# Designing a minibinder against Staphylococcus aureus SACOL0457

Target, the UPF0355 protein SACOL0457: MADITVVNDTGELYNVINQKKSEGYLESELTIISKSKLHLNDLHDSEISLISTSGTFSDRMTKLLTGEDGEHAVLSRYNLAPDELEKYKQLILDDKMLVVAVRDKSSHQEVHENNSAYEEIDITHFAEASKGPKA

Starting binder, 93 residues: GPYDRRLARRFRKALRDLVRSIKRYINRGKPKDINIVRRLVRDFARRARRIIYRVRDPRIKERLDDILYDALYIAFVYNDPRVVYRLVLGLLN

This is the structural model for those sequences.
Amino acid sequence: MADITVVNDTGELYNVINQKKSEGYLESELTIISKSKLHLNDLHDSEISLISTSGTFSDRMTKLLTGEDGEHAVLSRYNLAPDELEKYKQLILDDKMLVVAVRDKSSHQEVHENNSAYEEIDITHFAEASKGPKA
Amino acid sequence: GPYDRRLARRFRKALRDLVRSIKRYINRGKPKDINIVRRLVRDFARRARRIIYRVRDPRIKERLDDILYDALYIAFVYNDPRVVYRLVLGLLN
Repeated sequence: MADITVVNDTGELYNVINQKKSEGYLESELTIISKSKLHLNDLHDSEISLISTSGTFSDRMTKLLTGEDGEHAVLSRYNLAPDELEKYKQLILDDKMLVVAVRDKSSHQEVHENNSAYEEIDITHFAEASKGPKA
Repeated sequence: GPYDRRLARRFRKALRDLVRSIKRYINRGKPKDINIVRRLVRDFARRARRIIYRVRDPRIKERLDDILYDALYIAFVYNDPRVVYRLVLGLLN
């Protein structure tokens, strides 16, 4: 079940992010959805997902394949009633931002040692080994 | 300059590592779990944002940022790991 908070500017955005973290959400459980790309220097080292609904790929490919706009495609991930989906879509189009918090109970399944742990080890090893220009 | 060119090479390497990791996962047996692919892209995004933050030339920064946002969007909206693989692979070109 997604917890969606609407924010009007970056000050509110950071306040809501901090509030969600105090409620026990991990940064990897938070997604920020906006029409335009956000350039948030304070989040450059964060696991928080930033999703833009109006990128060159998202606009072109989504319209070609489905006829849907990027806002609808992104919001379709969150079992929303049709009137809720339309409400949030209009807010995004009106340059509001959404902070979406989802408890990742299925993350237990993702970290099972069969697939997730092996891939996690590979990814971490590459990142650490390629640190610096000579690695 | 040379500083930004080095950062762009590190970004391309991170993207290539992502593509390779997704391909390796897809080539395994069934079933395929989109959540594994989404985690791989999320890890790439963290590396990419660290690199982009340091880029000084705004034209280079914007180009890398476009690629990052496209990768994030692809992984977010598509549910088929094979589709995500093909589209993210296209971002290398």

The binder starts with two helices on the target. Its arginine-rich helix 2 faces an acidic target loop containing D45 and E47. Its helix 3 runs from target K37 across the strand at L50–S52 to a helical patch around F57 and V74. All structures and binding changes here are computed predictions, not measurements. Each round alters the working design, the best so far, and substitutions carry forward only where stated.

## Helix 3 and the adjoining loop

Round 1 pairs D66Y with Y69I. Binder D66 forms a salt bridge with target K37, while Y69 rests on target K37, L50 and S52 and hydrogen bonds to the L38 backbone. Were the binder to take on both, the predicted result would be a large loss of binding. No reliable pose emerges, so contacts cannot show which substitution is responsible.

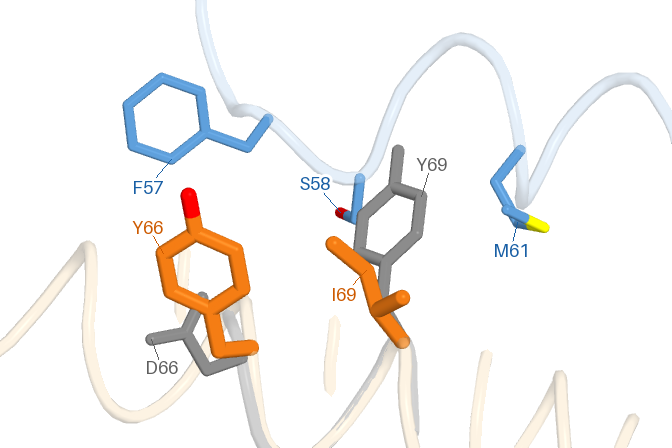
Y69I and D66Y near target F57, S58 and M61, with the old binder laid onto the new pose, old side chains gray, new ones orange and target residues blue. Throughout, dashed lines are the polar contacts of just the one model drawn; the description keeps to bonds found in a majority of the models.

Round 2 makes Y25H and Y73T. Binder Y25 has no stable partner; Y73 touches target S58 and V74 and hydrogen bonds to T62. Compared with the working design, the pair is predicted to roughly preserve affinity. In a shifted pose, T73 meets target M61 and H25 bonds to target Y118, perhaps offsetting contacts lost along helix 3.

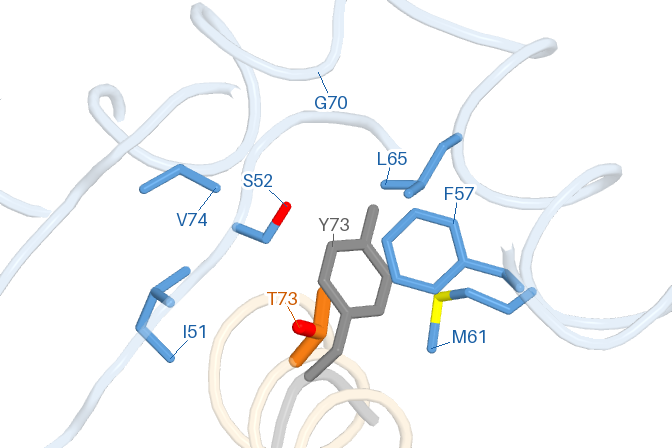
Y73T with target F57, M61 and V74.

Round 3 combines D70W, at a residue lying against target F57, with Y73S, at the tyrosine bonded to target T62. Applied to the working design, they disfavor modelled binding. W70 covers target T56 and F57, while S73 keeps only target S58. The binder shifts and loses hydrogen bonds to target H39 and L43, which may contribute.

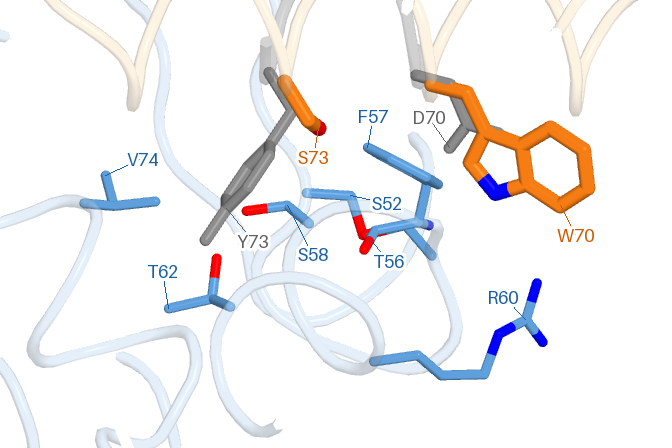
Y73S and D70W with target T56, F57, S58 and T62.

Round 4 tries F76V and V77L. Binder F76 sits among target T31, I51, V74, R77 and Y78, and binder V77 touches target A73 and V74. With both installed, the binder is expected to prove about equivalent. V76 retains target I51, V74 and the backbone bond to R77, and L77 retains target A73, suggesting that the aromatic ring is dispensable.

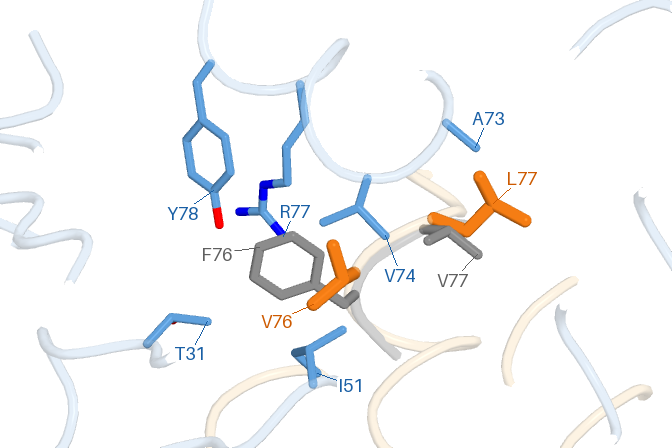
F76V and V77L with target I51, A73, V74 and R77.

Round 5 introduces Y69D and I74S, replacing the ring on the target strand and an isoleucine against target F57. Were the binder to adopt them, predicted binding would hardly change. D69 touches only target K37, and S74 grazes target F57. As the pose moves, binder R28, K30 and K32 reach target Y118, possibly compensating.

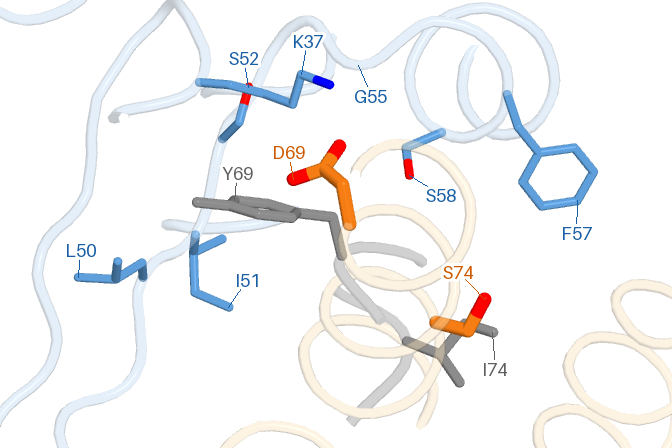
Y69D and I74S with target K37, S52 and F57.

Round 6 makes N79G at a binder loop residue with no lasting target contact. Compared with the working design, it is predicted to reduce affinity. The pose is too uncertain for contacts to explain this, though glycine may loosen the loop after helix 3.

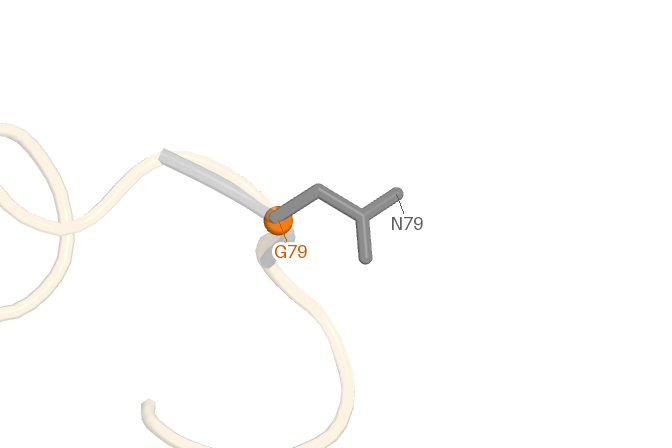
N79G, with the old binder laid onto the new pose and no target residue near enough to draw.

Round 7 makes Y69W, at the tyrosine that touches target K37, L50 and S52 and bonds to the L38 backbone. Applied to the working design, it strongly favors predicted binding and is carried forward. W69 gives up that bond but spreads over target K37, L38, L50, I51 and S52. The larger ring probably buries more of the strand, although the whole pose also adjusts, with binder D70 bonding to the target F57 backbone.

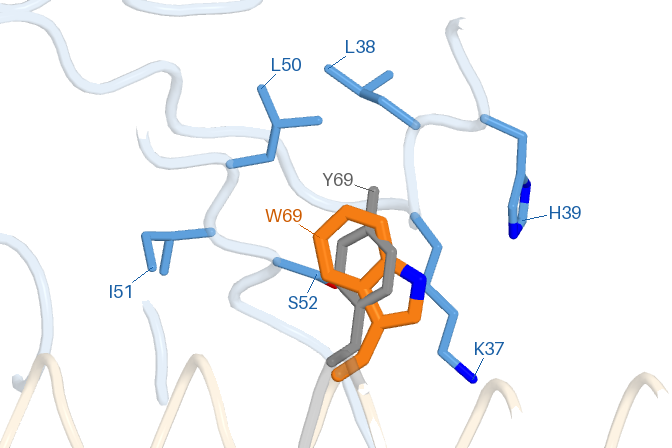
Y69W with target K37, L38, L50, I51 and S52.

Round 8 joins W69Y to F76D, changing the rings that both touch target I51. With these installed, the binder is expected to prove far inferior. D76 forms a salt bridge with target R77 but sheds most of the phenylalanine's packing, and Y69 lacks the contacts with target L50 and I51. Thinner packing at both positions is a plausible cause.

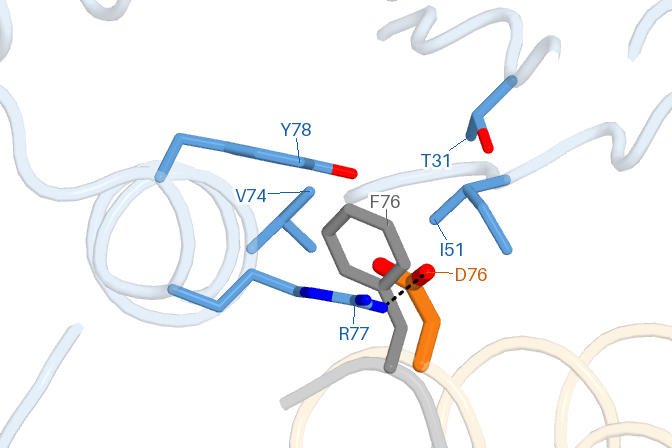
F76D with target T31, I51, V74 and R77.

## Helix 2 and its pairing with helix 3

Round 9 makes R46T, at a binder arginine now lying against target D45. Were the binder to take it on, the result would be a large predicted loss of binding. T46 only brushes target H44, D45 and S46, and the pose shifts. Threonine probably lacks the reach and positive charge that suit this acidic loop.

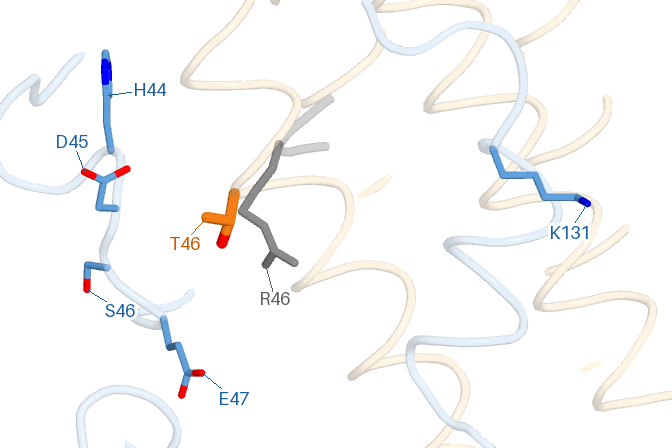
R46T with target H44, D45, S46 and E47.

Round 10 combines D43L and W69Y. Binder D43 has no regular partner, while W69 covers the target strand. Compared with the working design, the pair is predicted to reduce affinity. L43 skims target E47, V111, N115 and Y118, and Y69 regains its bond to target L38 but loses I51. The leucine's faint contacts may not make up for the smaller ring.

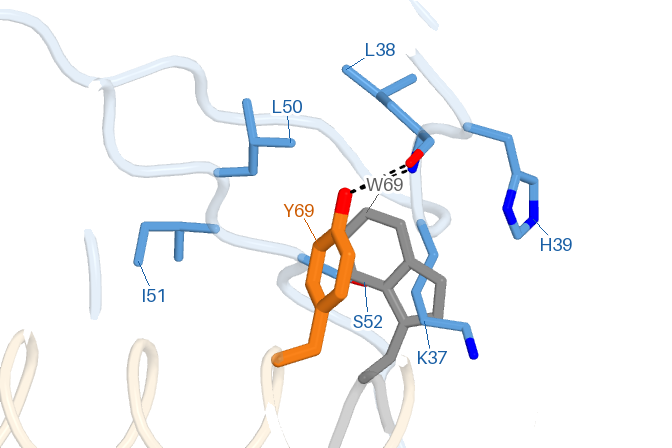
W69Y with target K37, L38, L50 and I51.

Round 11 pairs D43L with F76D, replacing the unengaged aspartate and the ring nestled against target T31, I51 and R77. Applied to the working design, they favor computed binding, and both carry forward alongside W69. L43 leans on target E47, and D76 keeps target I51 while pairing with R77. The shifted binder also reaches target D104, E110 and N114. Removing a negative charge near target E47 and adding one near R77 may both help, but their effects are not separated.

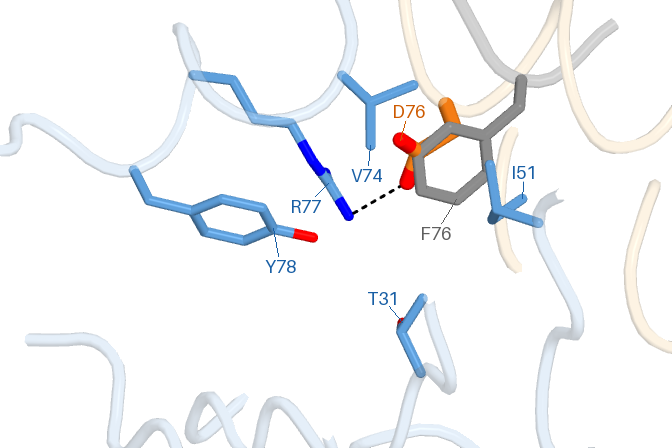
F76D with target I51, R77 and Y78.

Round 12 tries Y25T and Y73V. Binder Y25 now touches target E110 and N114, and Y73 touches target F57, S58 and V74. With both installed, the binder is expected to be roughly equivalent. T25 grazes target N114 and V73 keeps only target S58. A new salt bridge from binder K30 to target E110 may balance the lost packing.

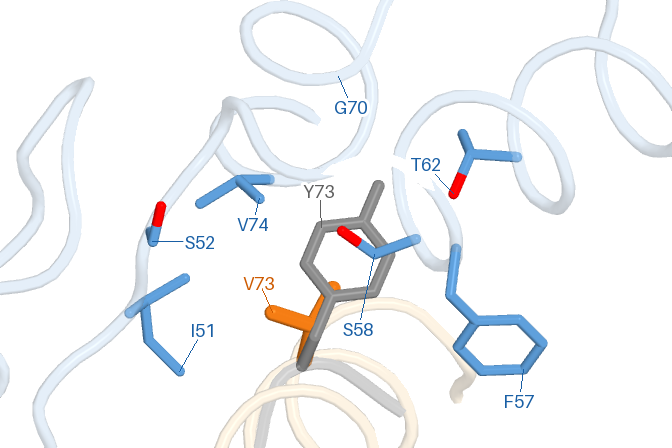
Y73V with target F57, S58 and V74.

Round 13 makes W69Y and L89K. Binder W69 still spans target K37, L38 and the strand, while L89, on helix 4, has no settled target contact. Were the binder to take on both, predicted binding would improve slightly, and both are kept. Y69 now holds target L50 and I51 as well as the L38 backbone bond, which may explain why tyrosine suffices here. K89 gains no partner, so its contribution is unclear.

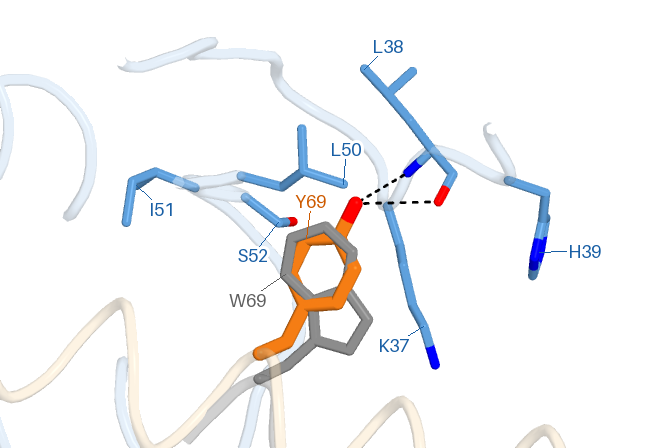
W69Y with target L38, L50, I51 and S52.

Round 14 introduces R42W and R46H. Binder R42 hydrogen bonds to target T31 and the backbone of E27, S28, L30 and E47, and R46 forms a salt bridge with target E47. Compared with the working design, the pair is predicted to reduce affinity sharply. W42 merely rests on target S28 and S49, while H46 bonds to the target S46 backbone without the salt bridge. Neither ring seems able to replace arginine's charged, hydrogen-donating tip.

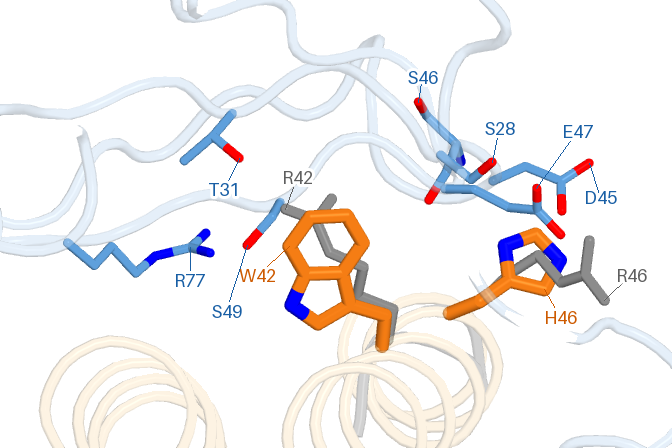
R42W and R46H with target S28, T31, S46 and E47.

## Helices 1 and 2 and the target's C-terminal region

Round 15 makes L43T, where the leucine only skims target E47, V111 and N115. Applied to the working design, it is about neutral for predicted binding. T43 hydrogen bonds to target E47 and touches Y118, so the position apparently need not be hydrophobic.

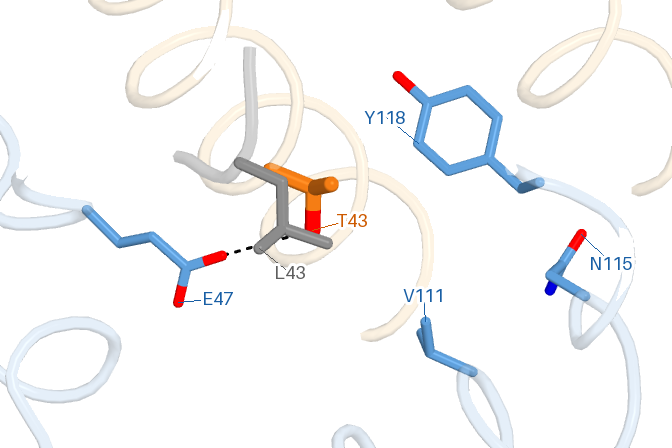
L43T with target E47, V111, N115 and Y118.

Round 16 makes S21Y on helix 1, where the serine sits against target N115 and hydrogen bonds to N114 and S116. With it installed, the binder is expected to prove inferior. Y21 keeps the bond to target N114 but otherwise meets Y118, I121, D122 and H125, while binder R20 loses target S116. The bulky ring probably displaces a target segment that fits closely around serine.

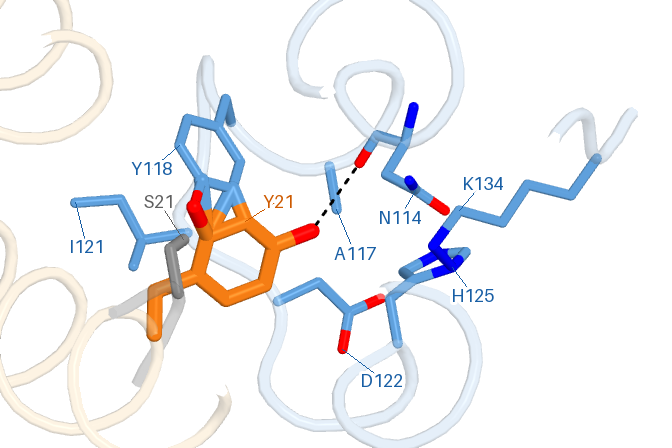
S21Y with target N114, Y118, I121 and H125.

Round 17 pairs Y25N with L40S. Binder Y25 contacts target N114, and L40 lies on target V111, N114 and N115. Were the binder to adopt both, modelled binding would stay about the same. N25 has only glancing contact with target E110 and N114, but S40 hydrogen bonds to target N115, perhaps a fair exchange on this polar surface.

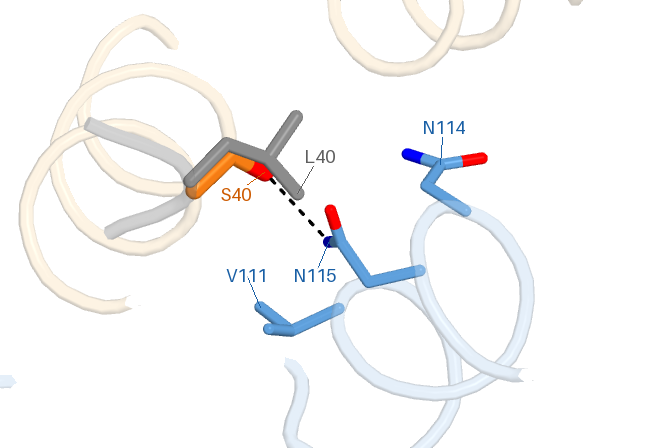
L40S with target V111, N114 and N115.

## The target's acidic loop and neighbouring strand

Round 18 tries D33N and R49K. Binder D33 brushes target S106, while R49 rests on target H44 and bonds to the backbone of S46 and I48. Compared with the working design, the pair is predicted to reduce affinity. Both replacements keep those contacts, and K49 adds a bond to target L43, so local contacts do not explain the decline. Elsewhere, binder D65 loses its salt bridge with target K37.

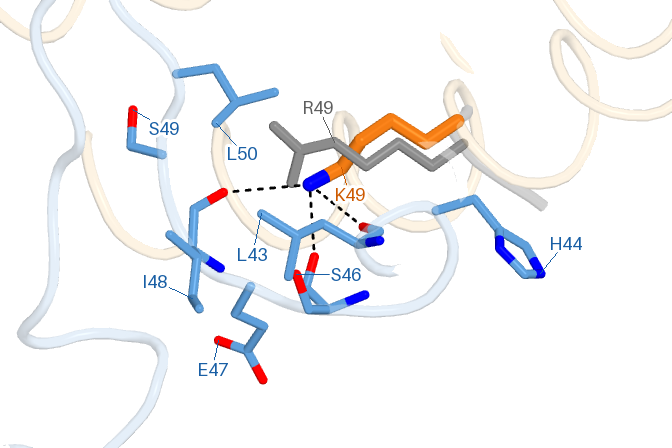
R49K with target L43, H44, S46 and I48.

Round 19 makes D76W, where the aspartate now hydrogen bonds to target S49 and touches I51. Applied to the working design, it disfavors predicted binding. W76 contacts target T31, S49, I51 and R77 and bonds to target Y78, but helix 1 loses contacts with target N115 and S116. The larger side chain may gain local packing at the expense of the fit elsewhere.

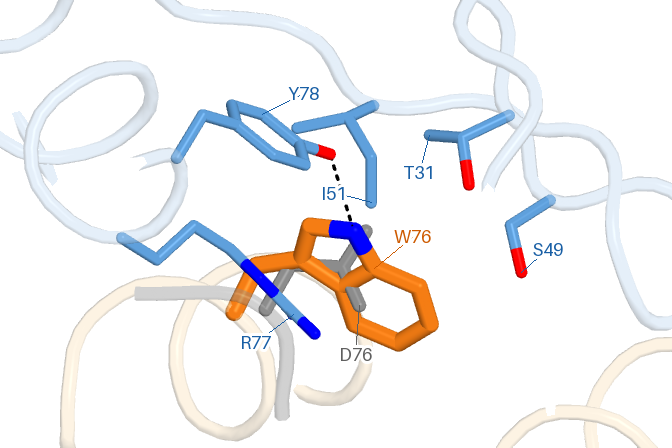
D76W with target T31, S49, I51, R77 and Y78.

## The whole interface

The best design overall comes from round 13: GPYDRRLARRFRKALRDLVRSIKRYINRGKPKDINIVRRLVRLFARRARRIIYRVRDPRIKERLDDILYDALYIADVYNDPRVVYRLVKGLLN

It differs from the start by D43L, F76D and L89K, with position 69 back to tyrosine. It is predicted to bind far better than the starting binder, through a confidently modelled interface.

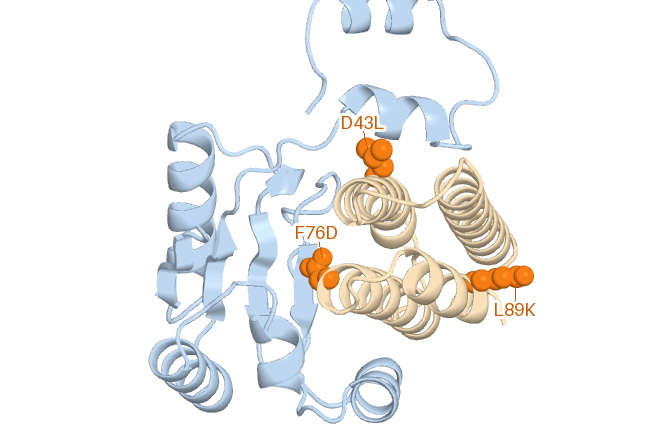
The final complex, with the target pale blue, the binder pale orange and the side chains changed by D43L, F76D and L89K as orange spheres.

The predictions favor long, positive side chains on binder helix 2, where R42, R46, R49 and R50 engage the target's acidic loop and nearby backbone. The evidence is clearest for R46, since R42 and R49 change only in pairs and R50 is untested. On helix 3, binder E62, D65 and D66 supply negative charge around target K37.

At binder position 69, the predictions favor an aromatic ring that covers target L50 and I51. Tryptophan does this in the starting context, and tyrosine does so in the final one. An uncharged leucine or threonine suits position 43, alongside aspartate at 76, and a small hydrogen-bonding serine suits position 21. Binder positions 25, 40 and 73 accept smaller residues in some pairings.

The predictions argue against shortening binder R46, replacing R42 and R46 together with rings, and placing tyrosine at 21, tryptophan at 76 or glycine at 79. Extra local contact is not enough on this target, because a substitution often changes how distant parts of the binder sit.